# Binder design against the RCK domain of BF1818

The binder covers a surface of β-strands and adjoining loops, where aliphatic side chains lie among small polar and positively charged ones. This surface belongs to the RCK C-terminal domain of BF1818, an uncharacterized transporter from Bacteroides fragilis. All structures and binding effects described here are computed predictions, not laboratory measurements.

Target sequence: LEVQEKDDANKTYIAAFQVHNPAIFNKSIKDIAHMSYPKFVISRLWRDGNVSIPTSEKIIKEGDRLLVVTSEKDALALTVLFGE

Starting design, a 65-residue minibinder: MSIREFLIKELLEAAKYITGGSKKAMKILDLLKKRKISAKDAKKYFEENYDDENFFKLFDFLKEQ

The two are predicted to dock like this:
């Protein structure tokens, strides 16, 4: 009965990450996406007590908290990318 | 909220910001919500008219819903 998950390995996964990997400090979302094989969307950004909807030009900083849409198979790789 | 409902909501919010509230862009997303156009066709419209790659990837995740 319940919601059937597809057997597809690409099941959508939504999670929060915190930015602690120095490799992506001071880079735009667009640049970070180009560094990484996994497909993802950063849908929300928390910084200094404020939440925003970031564009691809938004510069990511250490300590940012991100809500990210990705595929379940890629979540571990994104943990490495963001550092949390 | 279902994953589809979440993705549509995020697209609607992002589109208001990215398109300046374009009536045509918002209509395209309404048709997508109602399943009257495909996620592929909606994505094509946004890619041809706006240049923010971050949010347009949401259409790819919608194709799985």
């Amino acid at each position: 009965l319940e919601v059937q998950e597809k057997d597809d390995a690409n099941k959508t996964y939504i999670a929060a990450f915190q930015v602690h990997n120095p490799a992506i400090f001071n880079k735009s979302i667009k640049d970070i996406a180009h560094m990484s094989y996994p497909k993802f969307v950063i849908s929300r950004l928390w910084r200094d007590g404020n939440v925003s909807i970031p564009t691809s030009e938004k510069i990511i900083k250490e300590g940012d908290r991100l809500l990210v849409v990705t595929s379940e198979k890629d979540a571990l790789a994104l943990t490495v990318l963001f550092g949390e | 909220m279902s994953i589809r409902e979440f993705l549509i909501k995020e697209l609607l919010e992002a589109a208001k910001y990215i398109t300046g509230g374009s009536k045509k862009a918002m209509k395209i997303l309404d048709l997508l919500k109602k399943r009257k156009i495909s996620a592929k066709d909606a994505k094509k419209y946004f890619e041809e008219n706006y240049d923010d790659e971050n949010f347009f990837k949401l259409f790819d995740f919608l194709k799985e819903q």

The binder engages mainly through helices 1 and 4. Each variant is built on the running best and compared with it, and its swaps carry forward only where stated. Residues belong to the binder unless marked as the target's.

## The contact faces of helices 1 and 4

Think of Leu7 to Phe as a large downgrade to predicted binding. Leu7, in helix 1, rests against target Val69, whereas the variant has no reliable bound position. The rigid ring may be too bulky here, although no dependable contacts confirm this.

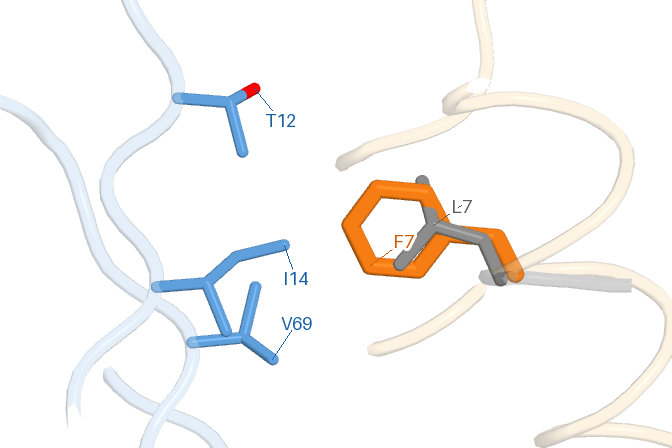
Leu7 to Phe near target Thr12, Ile14 and Val69, with the old side chain gray, the new one orange and target residues blue. Dashes in these pictures mark polar contacts in a single prediction; the text counts only contacts that most of the models share.

When Glu10 to Gln accompanies Asn54 to Met, modelled binding worsens sharply. In helix 1, Gln10 hydrogen-bonds to target Ser43 and Arg44 but lacks the charge for glutamate's salt bridge to that arginine. In helix 4, Met54 still touches target Ile29 but cannot reproduce asparagine's hydrogen bonds to the backbone of target Ile42 and Pro54. Either loss could matter.

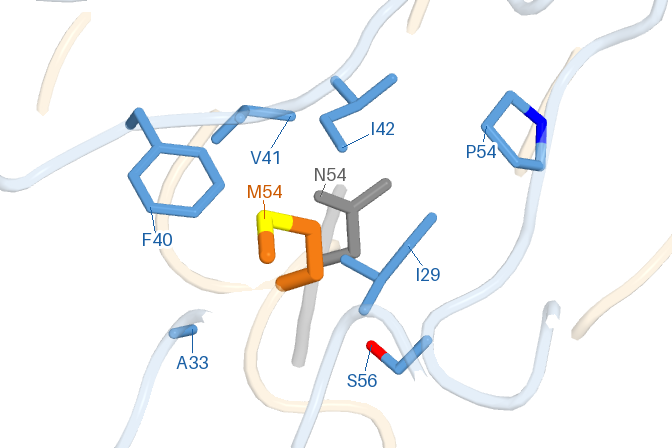
Asn54 to Met among target Ile29, Ile42, Pro54 and Ser56.

The variant combining Glu10 to Phe, Glu64 to Ser and Phe61 to Trp is predicted to lose much of the running best's binding strength. It cannot be placed with confidence. Removing the salt bridge to target Arg44 may contribute, as may enlarging the helix 4 ring that fits against target Lys39, Val41, Val69 and Thr70. Glu64 only grazes the target beforehand.

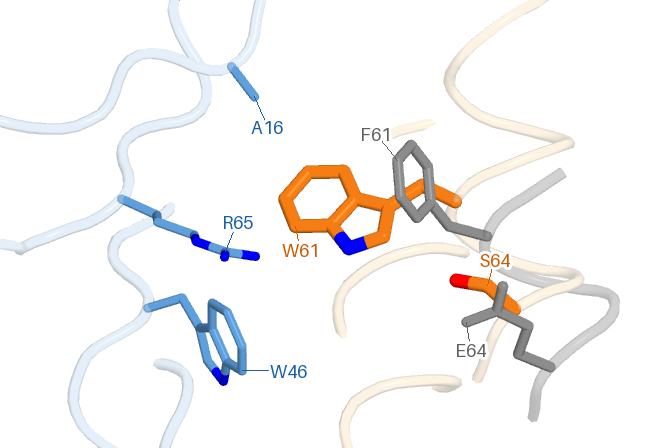
Phe61 to Trp and Glu64 to Ser near target Ala16, Trp46 and Arg65, with the old binder overlaid on the new pose.

With Ile3 to Thr and Leu7 to Met applied, expected binding is greatly reduced. These helix 1 positions keep their respective partners, target Thr12 and Val69, but Phe6 leaves target Leu67 and Phe55 leaves target Ile53. A more polar residue and a more flexible one may together unsettle the wider packing.

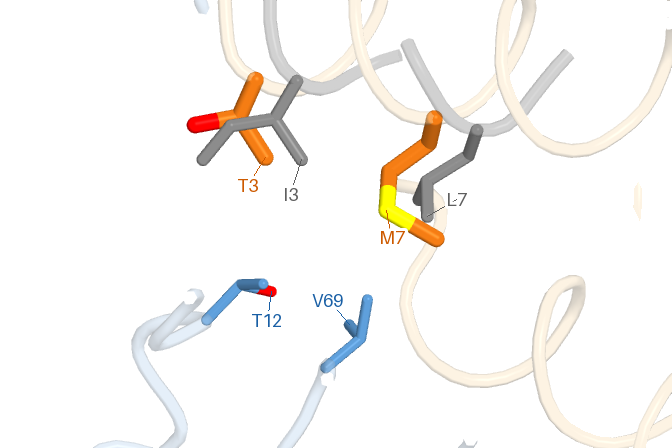
Ile3 to Thr and Leu7 to Met beside target Thr12 and Val69.

Think of Lys34 to Glu, Glu48 to Asn and Phe61 to Leu together as a severe predicted downgrade. No trustworthy complex emerges. The first two positions, in helices 2 and 3, have no stable target contact beforehand, so suspicion falls on losing the broad Phe61 ring, though that swap is not isolated.

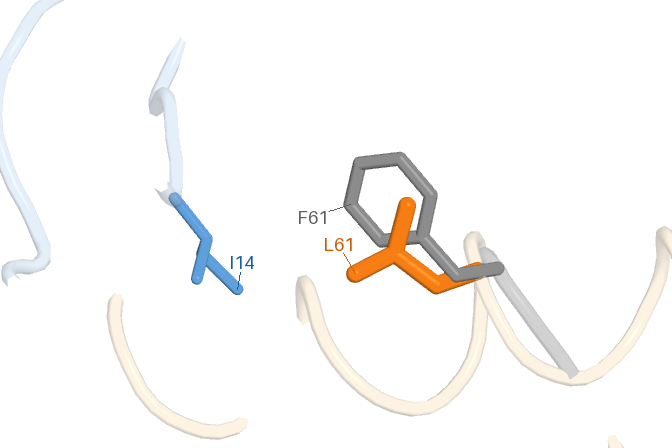
Phe61 to Leu near target Ile14, with the old binder overlaid on the new pose.

## Helix 1 and the target's strands

For Glu10 to Asp with Glu53 to Asp, the computed consequence is weaker binding. Asp10 retains the salt bridge to target Arg44 and hydrogen-bonds to target Ser43, while position 53 in helix 4 stays peripheral. The shorter acids may shift the binder, since Phe6 loses target Leu67 and Asn54 loses target Ile29.

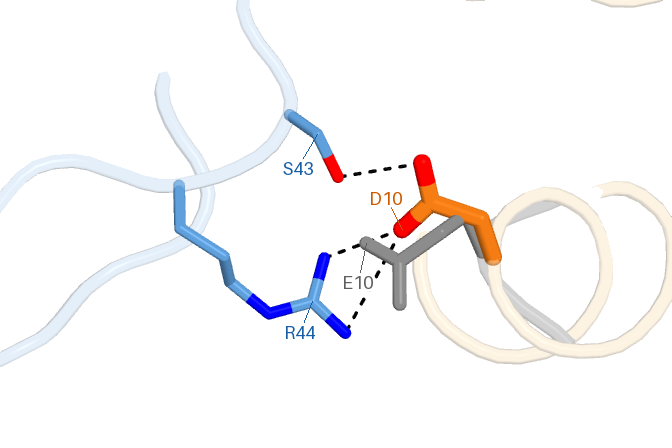
Glu10 to Asp beside target Ser43 and Arg44.

The interaction made by the variant with Ala14 to Ser, Ser22 to Asn and Ala25 to Gly loses predicted strength. Position 14 still only brushes target Ile53, and the others make no lasting contact, yet Phe55 separates from target Ile53 and Pro54. Serine and glycine favor helices less than alanine does, so helices 1 and 2 may be less stable.

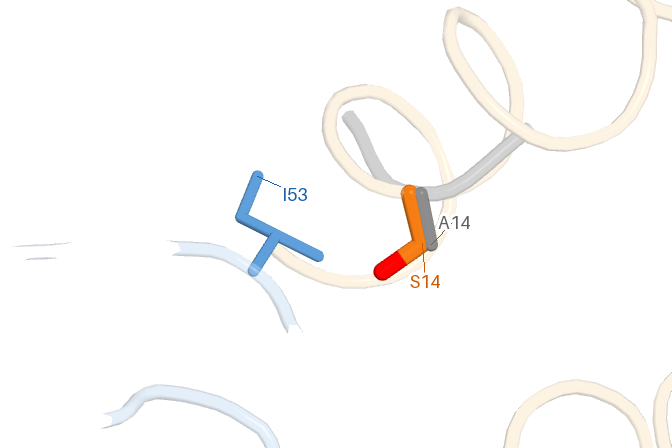
Ala14 to Ser beside target Ile53.

With Ile3 to Lys and the loop swap Ser22 to Asn applied, modelled binding is reduced. Lys3 hydrogen-bonds to the backbone of target Thr12 but brings positive charge close to target Lys11, and Phe6 slips from target Leu67. As Asn22 stays off the interface, repulsion is a plausible cause.

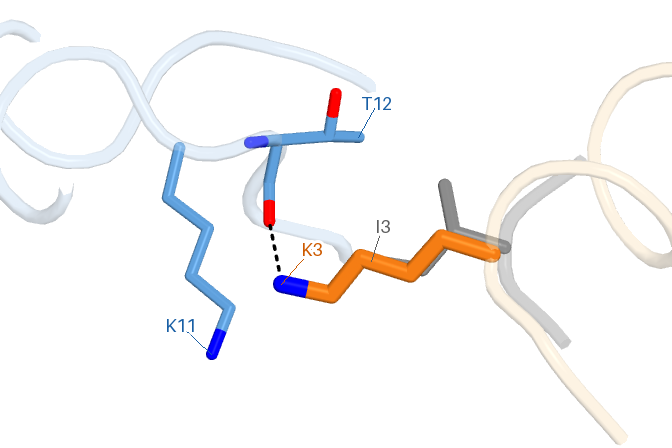
Ile3 to Lys beside target Lys11 and Thr12.

Think of Lys9 to Gln as an upgrade to predicted binding. Lys9, in helix 1, sits near the like charge of target Arg44, whereas neutral Gln9 has no persistent partner. Relief of repulsion probably explains the gain. Elsewhere, Glu53 meets target Lys30 and Phe55 meets target Val41, while Asp52 releases target Thr55 and Ser56. This variant becomes the running best.

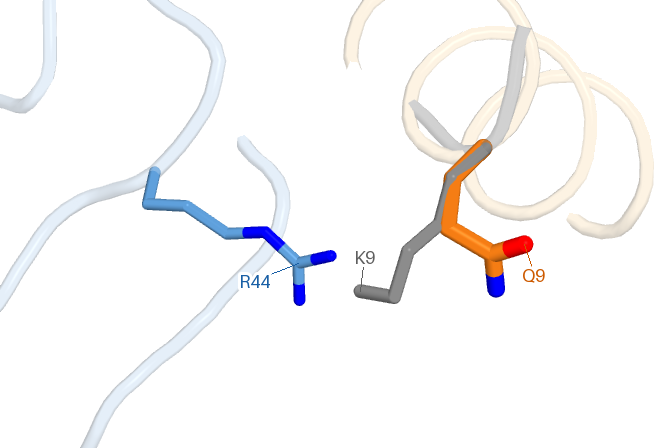
Lys9 to Gln beside target Arg44.

## The centre of the interface

Under Asn54 to Lys, Phe55 to Met and Leu58 to Phe, all in helix 4, computed binding worsens greatly. Lys54 preserves hydrogen bonds to the target backbone, and Phe58 still meets target Val41. Met55, however, keeps none of the ring's packing against target Val41, Ser43, Ile53 and Pro54, which may account for part of the loss.

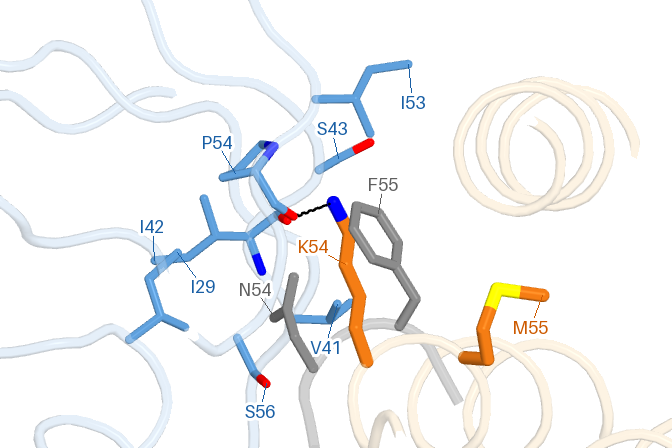
Asn54 to Lys and Phe55 to Met among target Val41, Ile42, Ser43, Ile53 and Pro54.

The Glu13 to Phe variant makes a weaker predicted interaction than the running best. The helix 1 ring keeps glutamate's contact with target Ile53 and adds target Arg44, but Tyr17 loses its hold on that isoleucine. The added packing may not repay displacing a neighbour and removing an acid near arginine.

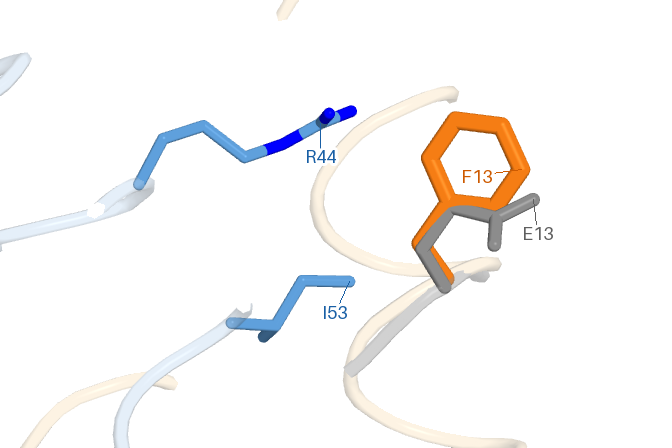
Glu13 to Phe beside target Arg44 and Ile53.

With Glu10 to Asp and Leu12 to Phe applied, binding is expected to fall steeply. Asp10 holds target Ser43 and Arg44, and position 12 engages the target in neither form, yet Asn54 loses its hydrogen bond to the backbone of target Ile42. The bulkier Phe12 might disturb the binder's own packing.

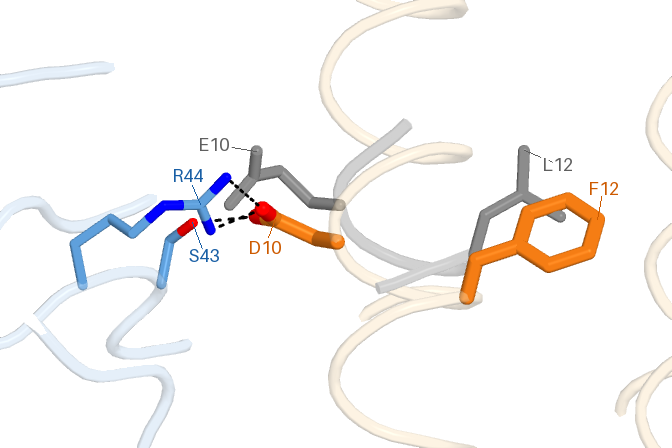
Glu10 to Asp and Leu12 to Phe, shown with target Ser43 and Arg44.

Think of Ala14 to Ile, Asn54 to Tyr and Phe55 to Ile as a major downgrade in modelled binding. Ile14 reaches target Ile53, and Tyr54 hydrogen-bonds along the backbone of target Phe40, Val41 and Ile42. However, Ile55 retains only target Val41, and Phe6 loses target Leu67. Local gains seem to come at the expense of overall fit.

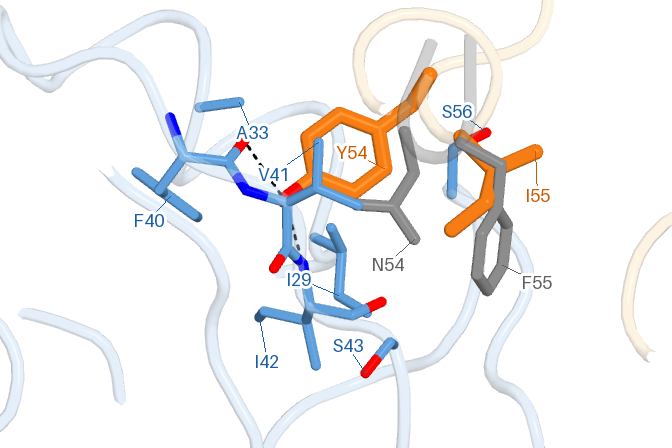
Asn54 to Tyr and Phe55 to Ile among target Ile29, Phe40, Val41 and Ile42.

For Phe6 to Tyr with Phe55 to Tyr, the predicted consequence is far poorer binding. Tyr55 keeps its packing and adds hydrogen bonds to the backbone of target Ser43 and Pro54. Tyr6 keeps target Ile14 but loses target Leu67, and other helix 1 contacts lapse. Burying hydroxyl groups may cost more than the new bonds return.

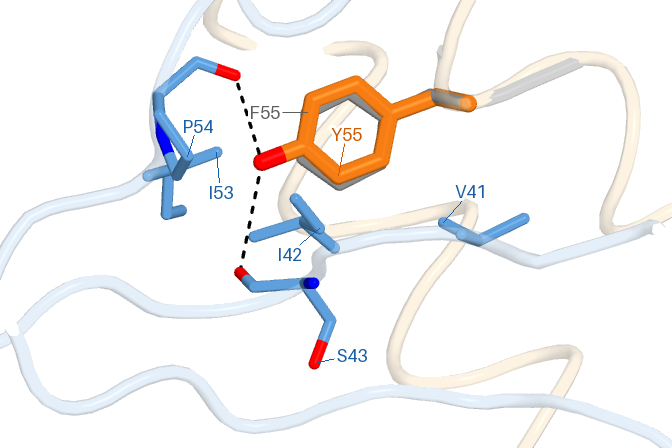
Phe55 to Tyr among target Val41, Ser43, Ile53 and Pro54.

The interaction made by the variant with Glu10 to Asp, Glu13 to Asp and Ala14 to His gains predicted strength, and all three swaps carry forward. Asp13 trades packing on target Ile53 for a salt bridge to target Arg44, joining Asp10. Where alanine scarcely reaches, His14 lies against target Ser43 and Ile53 and hydrogen-bonds to the serine's backbone. Asp52 also regains target Thr55 and Ser56. Since Asp10 appears in earlier unfavorable variants, its value probably depends on its neighbours.

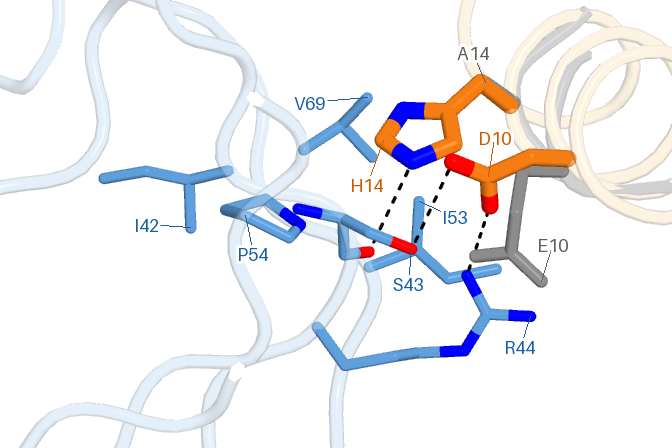
Glu10 to Asp and Ala14 to His beside target Ser43, Arg44 and Ile53.

## The interface rim and the middle of helix 1

With Lys23 to Pro and Lys57 to Met applied, computed binding is enhanced, giving a new running best. Position 23, in helix 2, stays clear of the target. In helix 4, Lys57 only skims the surface, whereas Met57 settles against target Lys39 and Val41. An uncharged, hydrophobic chain plausibly suits this spot, even though Asp60 loses its salt bridge to target Lys39.

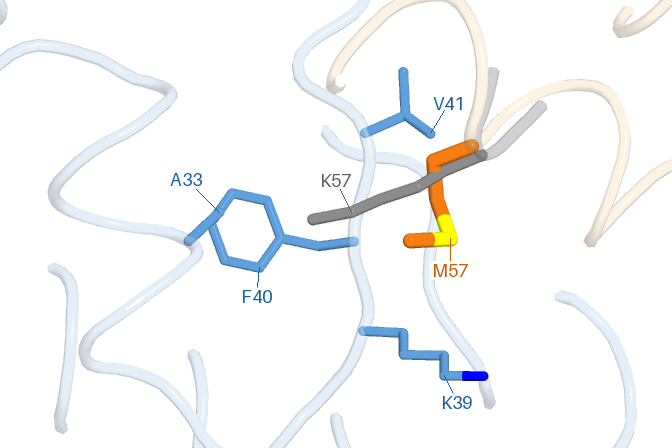
Lys57 to Met near target Ala33, Lys39, Phe40 and Val41.

Think of His14 to Met with Lys63 to Glu as a downgrade to expected binding. Met14 preserves packing against target Ser43 and Ile53 but lacks the hydrogen bond to the target backbone. Position 63, in helix 4, has no steady partner either way, which points tentatively to that missing bond.

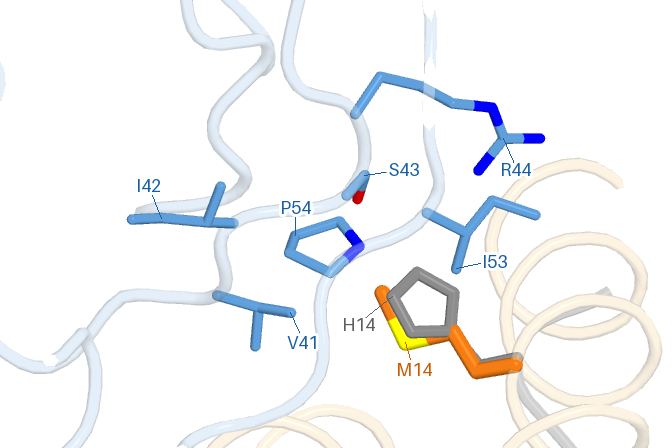
His14 to Met beside target Ser43 and Ile53.

When Tyr17 to Val, Lys36 to Glu and Glu48 to Lys come together, predicted binding improves slightly, and the swaps are kept. The smaller Val17 in helix 1 still touches target Ile53, while the other positions, in a loop and helix 3, remain outside the interface. The contacts do not explain this gain.

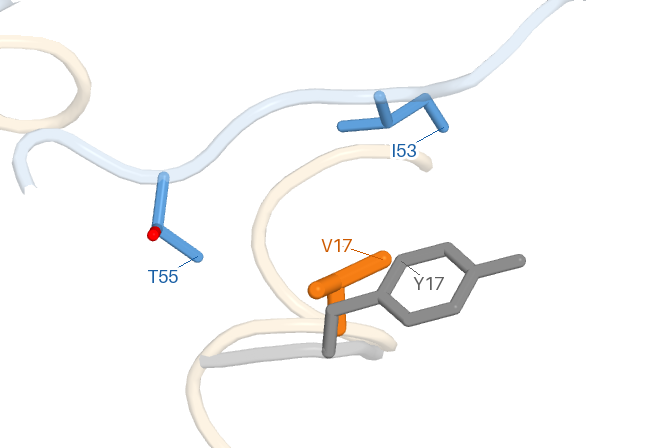
Tyr17 to Val beside target Ile53 and Thr55.

The variant with Asp10 to Leu, Asp13 to Gln and Leu58 to Phe loses modelled binding strength against the running best. Leu10 and Gln13 hardly reach target Arg44 and form no salt bridges, while Phe58 keeps leucine's contact with target Val41. Lost charge pairing is the likeliest explanation, although Met57 also leaves that valine.

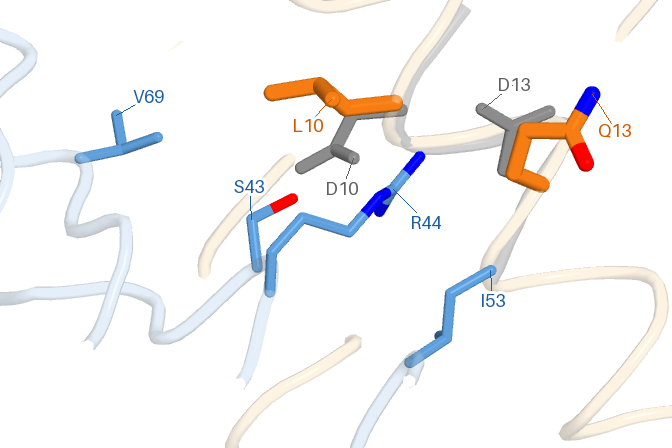
Asp10 to Leu and Asp13 to Gln near target Ser43, Arg44, Ile53 and Val69.

## The interface as a whole

The overall best design carries Gln9, Asp10, Asp13, His14, Val17, Pro23, Glu36, Lys48 and Met57, and is predicted to bind far better than the start, with a confidently modelled interface.

Final design: MSIREFLIQDLLDHAKVITGGSPKAMKILDLLKKREISAKDAKKYFEKNYDDENFFMLFDFLKEQ

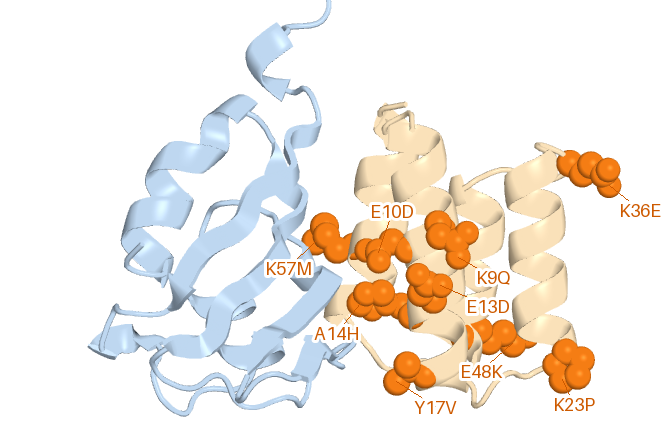
The final complex, with the target pale blue, the binder pale orange and side chains that differ from the start as orange spheres.

Along helix 1, the predictions favor short acids at positions 10 and 13 facing target Arg44, together with a neutral residue at 9. They pair these with a side chain at 14, such as histidine, that both packs and hydrogen-bonds to the backbone of target Ser43. Hydrophobic residues flank this polar centre, with Ile3 on target Thr12, Phe6 on target Ile14 and Leu67, and Val17 on target Ile53.

Around helix 4, they favor Asp52 and Asn54 for hydrogen bonds to the backbone of target Ser56 and Ile42, and hydrophobic Met57, Leu58 and Phe61 around target Val41. Every variant replacing Asn54, Phe55 or Phe61 fares far worse in prediction, although none isolates those swaps and Phe55 is not among the final contacts.

The predictions disfavor positive charge near target Lys11 or Arg44, loss of the acid at position 10, and bulkier side chains where residues such as Leu7 already fit. New contacts appear most useful when they leave the surrounding packing largely in place.